# Side-chain substitutions in a minibinder against an ABM domain

The target was an ABM domain-containing protein from Alphaproteobacteria.

Target sequence: MQPDDDRGPVLIEIEYRVEPARLAEFVSALRRFKSVRQRDGAIRWDVWEDVAEPGRVVETFVVESWVEHQRQHARVTRADQLDQETLHTFQLGGRPPVVRHLLRPS

Starting binder, 92 residues: SSAAQKAQNAKYHKILMGILIFMRDNLDKVEKSKEAKKGILKKLRPIVKAQGDKEADKMYKELEKEVAKGEHLEELFFSIVMNIVKIAQGVQ

Predicted complex (target, then binder):
């Protein structure tokens, strides 16, 4: 998100596609990363499974300000980076997870 | 992709994940131990070779030389390994 750094709150949705047999392992790794999101200003963090598409997992959270979120994210640790890369190894198709940034309508 | 290629990609994914988890769970040991770094490089080598990416190969070879010298690498080791992993993921 770039056009209005002061805009918020922002709902962040991250879609992952993982092997259904590895879902529990993936969710464990994702829950470990929750604390990194919360340190970066995330609230209302949750994880969801698609009832119709096994292996489709959505992580959601809200940040109140994009600028503050980016400022806090600059403090990412080595451990956080390794945790994030571990999450990405579960992603099928060799593509990054799909990220959406959503605002309330004005 | 063929069954043989699919099996090989799954093998490399498992190795990559194992490397990342090992480094995550053993940060101090990896930072301080030449042997731990060499073990990581040994596991990473077949993936780098299969990738065939010239930049990844160059990074691997330089990192291998620096680890062999026993010099204090601090954050450099982790940074280079993660860059190699990112390149390897883009092909798998």
């Amino acid at each position: 998100m770039q056009p209005d750094d002061d805009r918020g709150p922002v709902l962040i949705e991250i879609e992952y596609r993982v092997e259904p047999a590895r879902l529990a392992e993936f969710v464990s790794a994702l829950r470990r990363f929750k604390s990194v999101r919360q340190r970066d200003g995330a609230i209302r963090w949750d994880v969801w499974e698609d009832v119709a598409e096994p292996g489709r997992v959505v992580e959601t959270f809200v940040v109140e300000s994009w600028v503050e979120h980016q400022r806090q994210h600059a403090r990412v640790t080595r451990a956080d980076q390794l945790d994030q890369e571990t999450l990405h190894t579960f992603q099928l198709g060799g593509r990054p997870p799909v990220v959406r940034h959503l605002l309330r309508p004005s | 992709s063929s069954a043989a290629q699919k099996a090989q990609n799954a093998k490399y994914h498992k190795i990559l994940m194992g490397i990342l988890i090992f480094m995550r769970d053993n940060l101090d040991k990896v930072e301080k131990s030449k042997e731990a770094k060499k073990g990581i490089l040994k596991k990473l080598r077949p993936i780098v070779k299969a990738q065939g990416d010239k930049e990844a190969d160059k990074m691997y070879k330089e990192l291998e030389k620096e680890v062999a010298k026993g010099e204090h690498l601090e954050e450099l080791f982790f940074s280079i390994v993660m860059n190699i992993v990112k390149i390897a993921q883009g092909v798998q």

The structures and binding effects described here, however plausible, were computed and not measured.

1. With L20F/I21V/M82Q in the binder, predicted binding was weaker than for the starting design, which remained the template, the best design so far. In the template, binder L20 rested against target E85, binder I21 against target T86, and binder M82 against target Q81 and L82. The candidate could not be placed reliably on the target, so its contacts could not show which substitution did the harm.

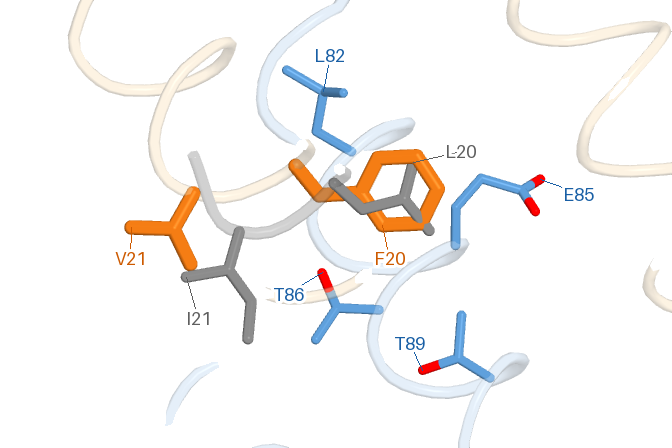
L20F and I21V near target L82, E85, T86 and T89, with old side chains in gray, new ones in orange and target residues in blue. Dashes in these pictures mark polar contacts in a single prediction; the text counts only contacts that most of the models share.

2. A10E/Q51T gave a far better predicted binder and became the template. Neither binder position had held a steady contact. T51 still had none, and E10 only grazed target R22, although binder H13 now leaned against target R22 and F90. A carboxylate near an arginine may have been favorable, but these modest changes did not fully explain so large a gain.

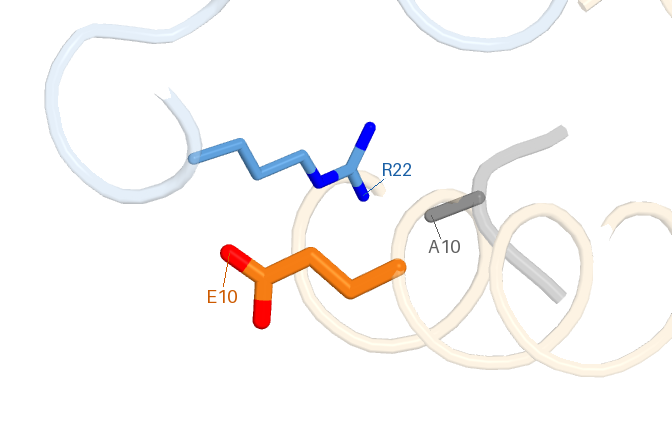
A10E beside target R22.

3. The predicted effect of L20F/L27Y/F78M was strongly negative, and the template was kept. Binder L20 had touched target E85, binder L27 target A79, and binder F78 target R78 and L82. No dependable complex emerged. Aromatic rings in place of the leucines may have crowded the interface, although no substitution was tested alone.

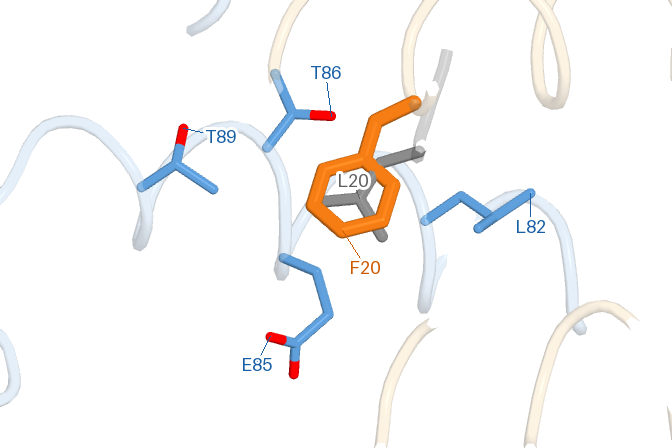
L20F with target L82, E85, T86 and T89.

4. The M17V/L27R candidate was expected to bind far more loosely than the template and was dropped. Binder M17 had reached target E25, T86 and F90, while binder L27 lay against target A79. The new binding geometry was uncertain. Valine may have been too short to reach target F90, and arginine would have brought positive charge close to target R78.

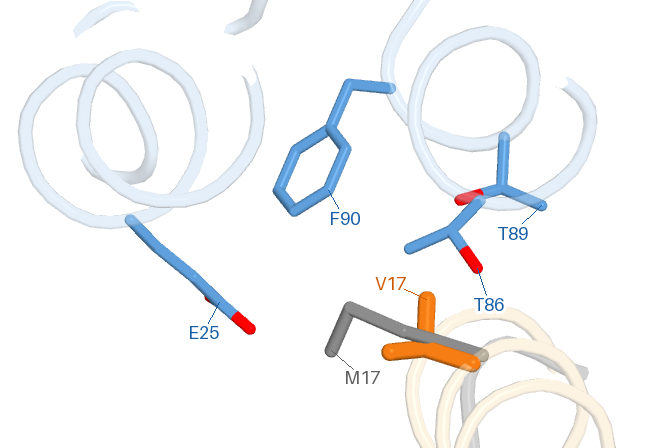
M17V with target E25, T86, T89 and F90.

5. The takeaway for K6Q/L20I/K86F was that predicted binding deteriorated sharply, so the template stood. Binder K6 had no steady partner, but binder L20 touched target E85 and binder K86 formed a salt bridge with it. The candidate found no convincing position on the target. Phenylalanine could not have kept that bridge, and isoleucine, which branches nearer the backbone than leucine, may have fitted poorly.

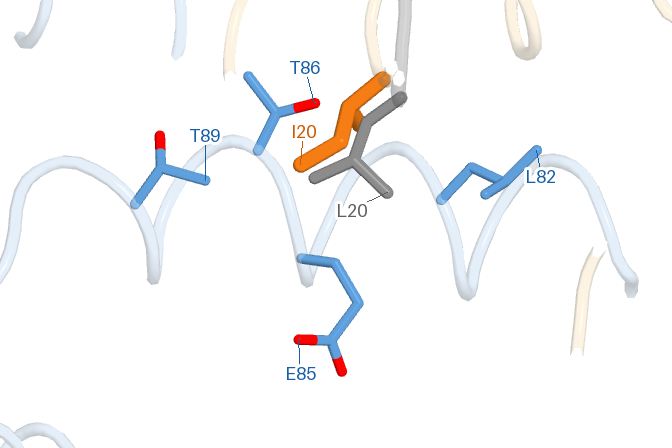
L20I with target L82, E85, T86 and T89.

6. In short, L20E/Q89E was predicted to be far worse, and it was discarded. Binder L20 had lain against target E85, and binder Q89 had touched target T89 and hydrogen-bonded to the backbone of target H88. The new arrangement was unresolved. Glutamate at binder position 20 may have been repelled by target E85, while glutamate at 89 could no longer donate a side-chain hydrogen bond.

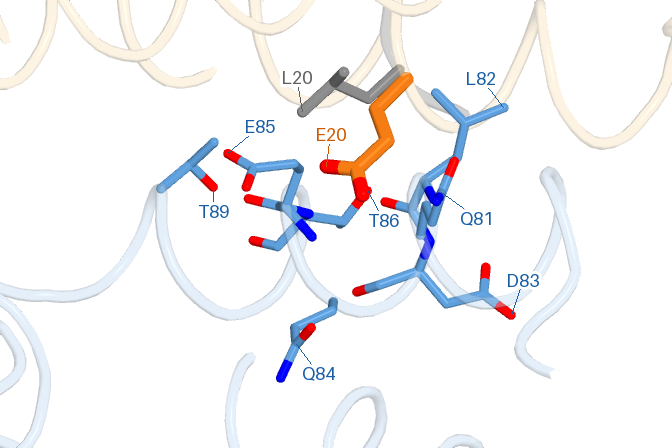
L20E laid onto the earlier design's pose, with target Q81 through T86 and T89.

7. With L20P/L27V/F78L in place, predicted binding was far weaker than for the template, which was retained. The original binder residues had contacted target E85, A79, and the R78 and L82 pair, respectively. Again, no trustworthy complex was obtained. Proline probably disturbed the binder's first helix, and the other substitutions reduced the nonpolar surface on offer.

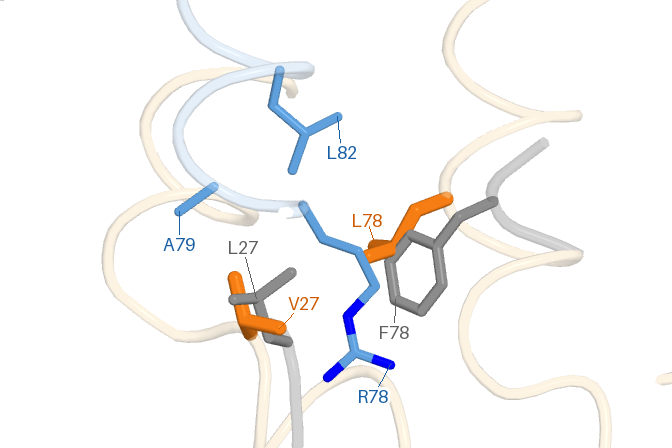
L27V and F78L with target R78, A79 and L82.

8. K14N/M17L/R45K gave a better predicted binder and became the template. Binder K14 had no steady partner, whereas N14 hydrogen-bonded to target R22, plausibly because a neutral amide suited an arginine better than another positive charge did. Binder L17 kept only target F90 among methionine's partners, and position 45 stayed out of contact.

Binder E10 and E31 gained salt bridges to target R22 and R78, respectively, and binder L27 reached target L82. Binder E75 let go of target R78, and binder H13 lost a hydrogen bond to target T89. No single change could be credited.

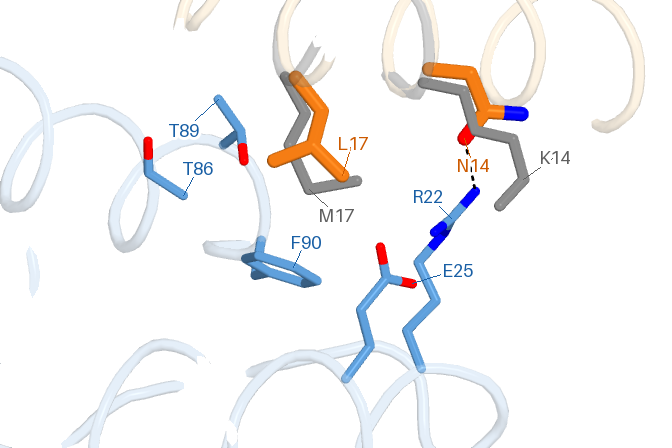
M17L and K14N with target R22, E25, T86, T89 and F90.

9. The predicted effect of K37Q/M82K/N83F was positive, and all three substitutions entered the template. Binder M82 had rested against target Q81, L82 and E85. K82 instead formed a salt bridge with target E85, a plausible source of the gain because binder positions 37 and 83 had no steady contact before or after.

Binder L20 moved from target E85 to T86, binder F77 met target L82, and binder H13 hydrogen-bonded to the side chain of target T89 instead of its backbone. The bridge from binder E10 to target R22 was lost.

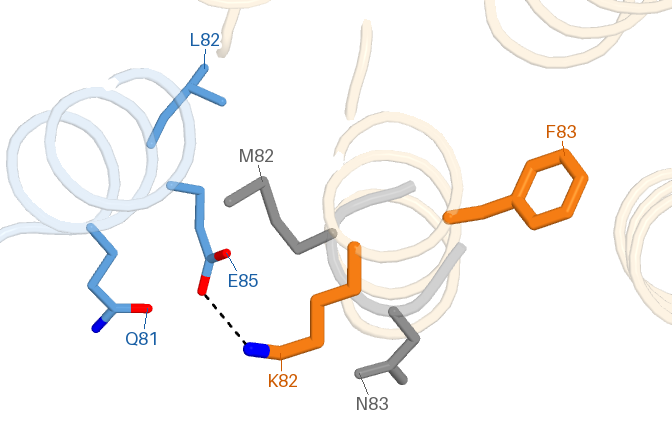
M82K and N83F with target Q81, L82 and E85.

10. The E74Y/A88M candidate was expected to bind far more loosely and was set aside. Binder Y74 kept the backbone hydrogen bond to target R78 and added further hydrogen bonding and packing there, while binder M88 touched target T89 as alanine had. Binder Q92 also bonded to the backbone of target Q91. However, binder H13 lost its hydrogen bond to target T89 and its packing with T89 and F90. That loss, or the removal of negative charge near target R78, may have outweighed the additions.

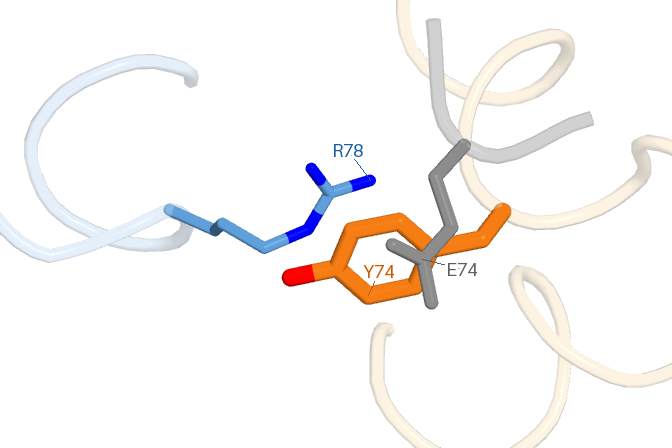
E74Y beside target R78.

11. The takeaway for N14G/R24H/L27D was a steep fall in predicted binding, leaving the template unchanged. Binder N14 had hydrogen-bonded to target R22. Binder R24 had bridged to target D83 while lying along A79 and L82, and binder L27 had covered target R78 and A79. No reliable complex was found. Glycine lacked the amide, histidine lacked arginine's reach and dependable charge, and aspartate probably suited the nonpolar contact poorly.

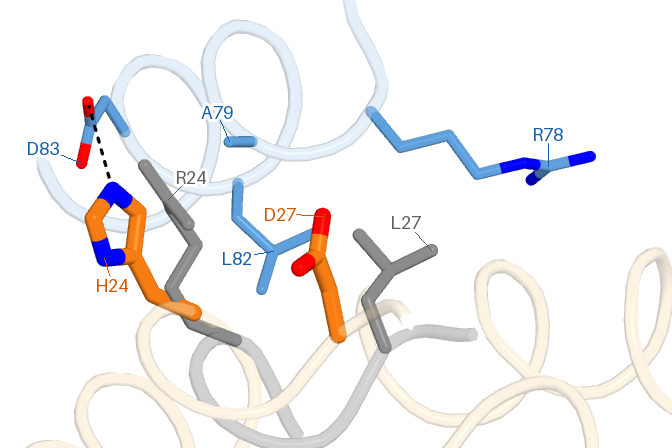
R24H and L27D with target R78, A79, L82 and D83.

12. Put briefly, L17A/L27H/E31D was predicted to be far worse, and it was not kept. Shortening binder L17 to alanine removed its contact with target F90. Binder H27 still touched target R78 but no longer A79, whereas binder D31 preserved glutamate's salt bridge to target R78. The lost nonpolar contacts seemed the likelier cause, and new contacts with target E85 and T89 did not compensate.

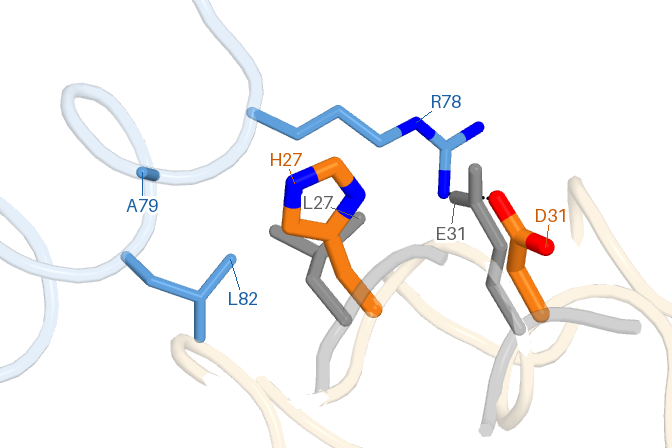
L27H and E31D with target R78, A79 and L82.

13. With N14E/L17Q/F78M in place, predicted binding was about the same as for the template, which stayed. Binder E14 lost asparagine's hydrogen bond to target R22, but binder Q17 gave up target F90 to hydrogen-bond with target R22 and T89. Binder M78 kept target R78 but lost Q81 and L82, and binder H13 also left target F90. The glutamine's polar contacts may have offset these losses.

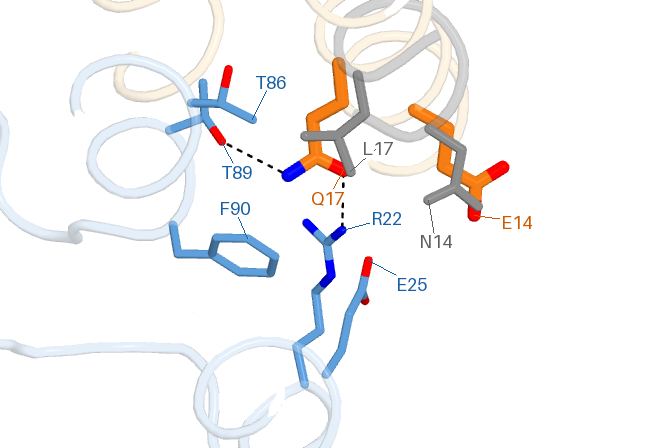
L17Q and N14E with target R22, E25, T86, T89 and F90.

14. L17A/L20T/V81A gave a far worse predicted binder and was dropped. Binder L17 had contacted target F90, binder L20 target T86, and binder V81 target L82 and E85. The candidate's placement was uncertain. Every substitution shrank a nonpolar side chain, which probably left too little surface to seat against the target.

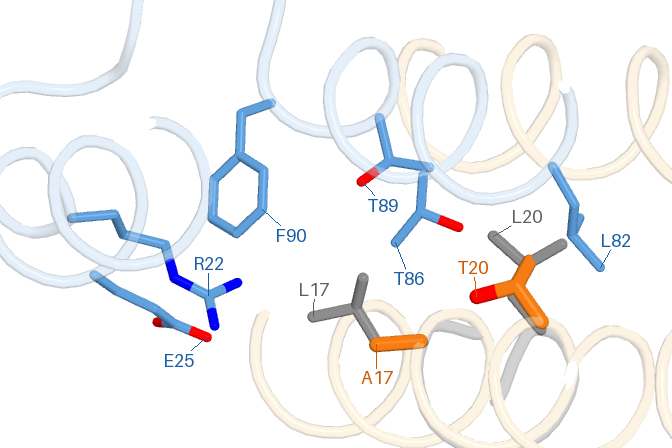
L17A and L20T laid onto the earlier design's pose, with target R22, E25, L82, T86, T89 and F90.

15. The predicted effect of K6I/E10I/M23A was neutral, and the template was retained. Binder I6 and I10 settled against target E19 and R22, respectively, which their predecessors had only brushed. Binder A23, like methionine, made just a glancing contact with target L82, and binder F77 lost that partner. The edited positions appeared tolerant, and position 10 did not seem to require an acid.

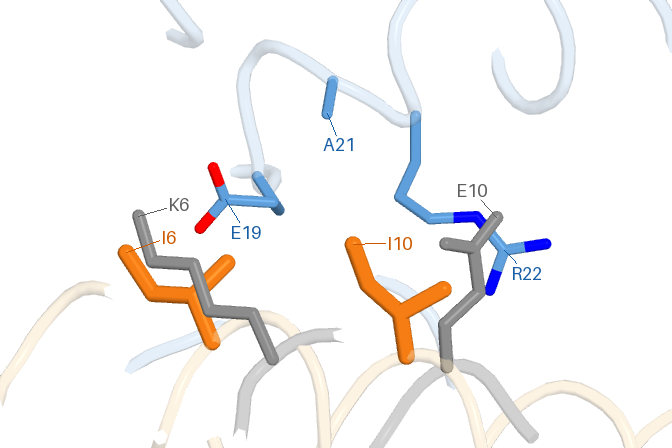
E10I and K6I with target E19, A21 and R22.

16. The E10D/N14K/F78S candidate was expected to bind more loosely than the template and was not adopted. Binder D10 formed a salt bridge with target R22, which glutamate had only grazed, but binder K14 lost the hydrogen bond to that arginine and merely skimmed target E25. Binder S78 lost all of phenylalanine's contacts with target R78, Q81 and L82, and binder R24 left target A79. The new bridge apparently could not repay these losses.

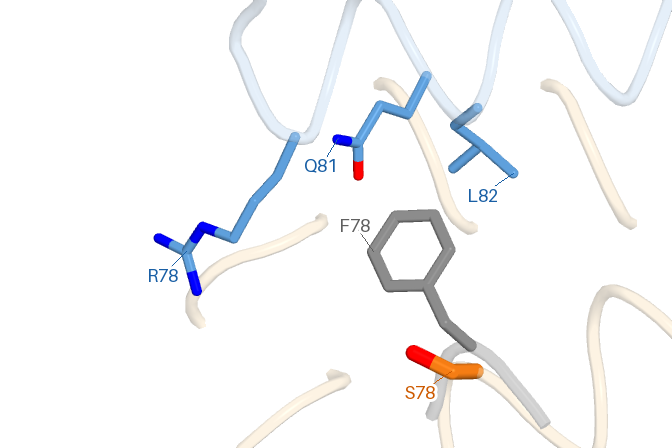
F78S with target R78, Q81 and L82.

The best design overall was candidate 9, carrying A10E/K14N/M17L/K37Q/R45K/Q51T/M82K/N83F. It was predicted to bind far better than the starting design, with a confidently modelled interface.

Final binder: SSAAQKAQNEKYHNILLGILIFMRDNLDKVEKSKEAQKGILKKLKPIVKATGDKEADKMYKELEKEVAKGEHLEELFFSIVKFIVKIAQGVQ

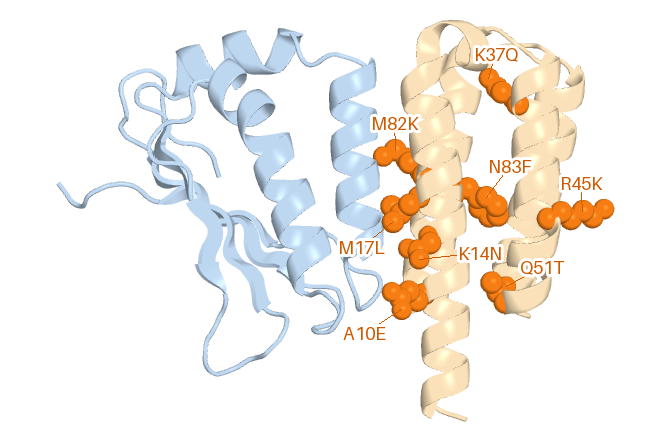
The whole final complex, with the target in pale blue, the binder in pale orange and the side chains that differ from the start as orange spheres.

The predictions favored a binder whose first and fourth helices covered the target's helical surface from R78 to F90. Nonpolar side chains carried much of it: binder L20 at target T86, binder L27 at target R78 and A79, and binder F77, F78 and V81 around target L82. Binder position 17 did well with leucine against target F90 and tolerated a hydrogen-bonding glutamine.

Around this core, the predictions favored complementary charges, with binder R24 facing target D83, binder K82 facing target E85, and binder E31 facing target R78. They also favored binder H13 held against target R22, T89 and F90, with a hydrogen-bond partner for target R22 at binder position 14 or 17.

The changes to avoid were replacing binder L20 or L27, shortening position 17 to alanine or valine, shrinking position 78 to serine, and adding bulk that might pull H13 from the target. Every candidate containing such a change was predicted to bind less well, although each also carried other substitutions, so these preferences remained inferences.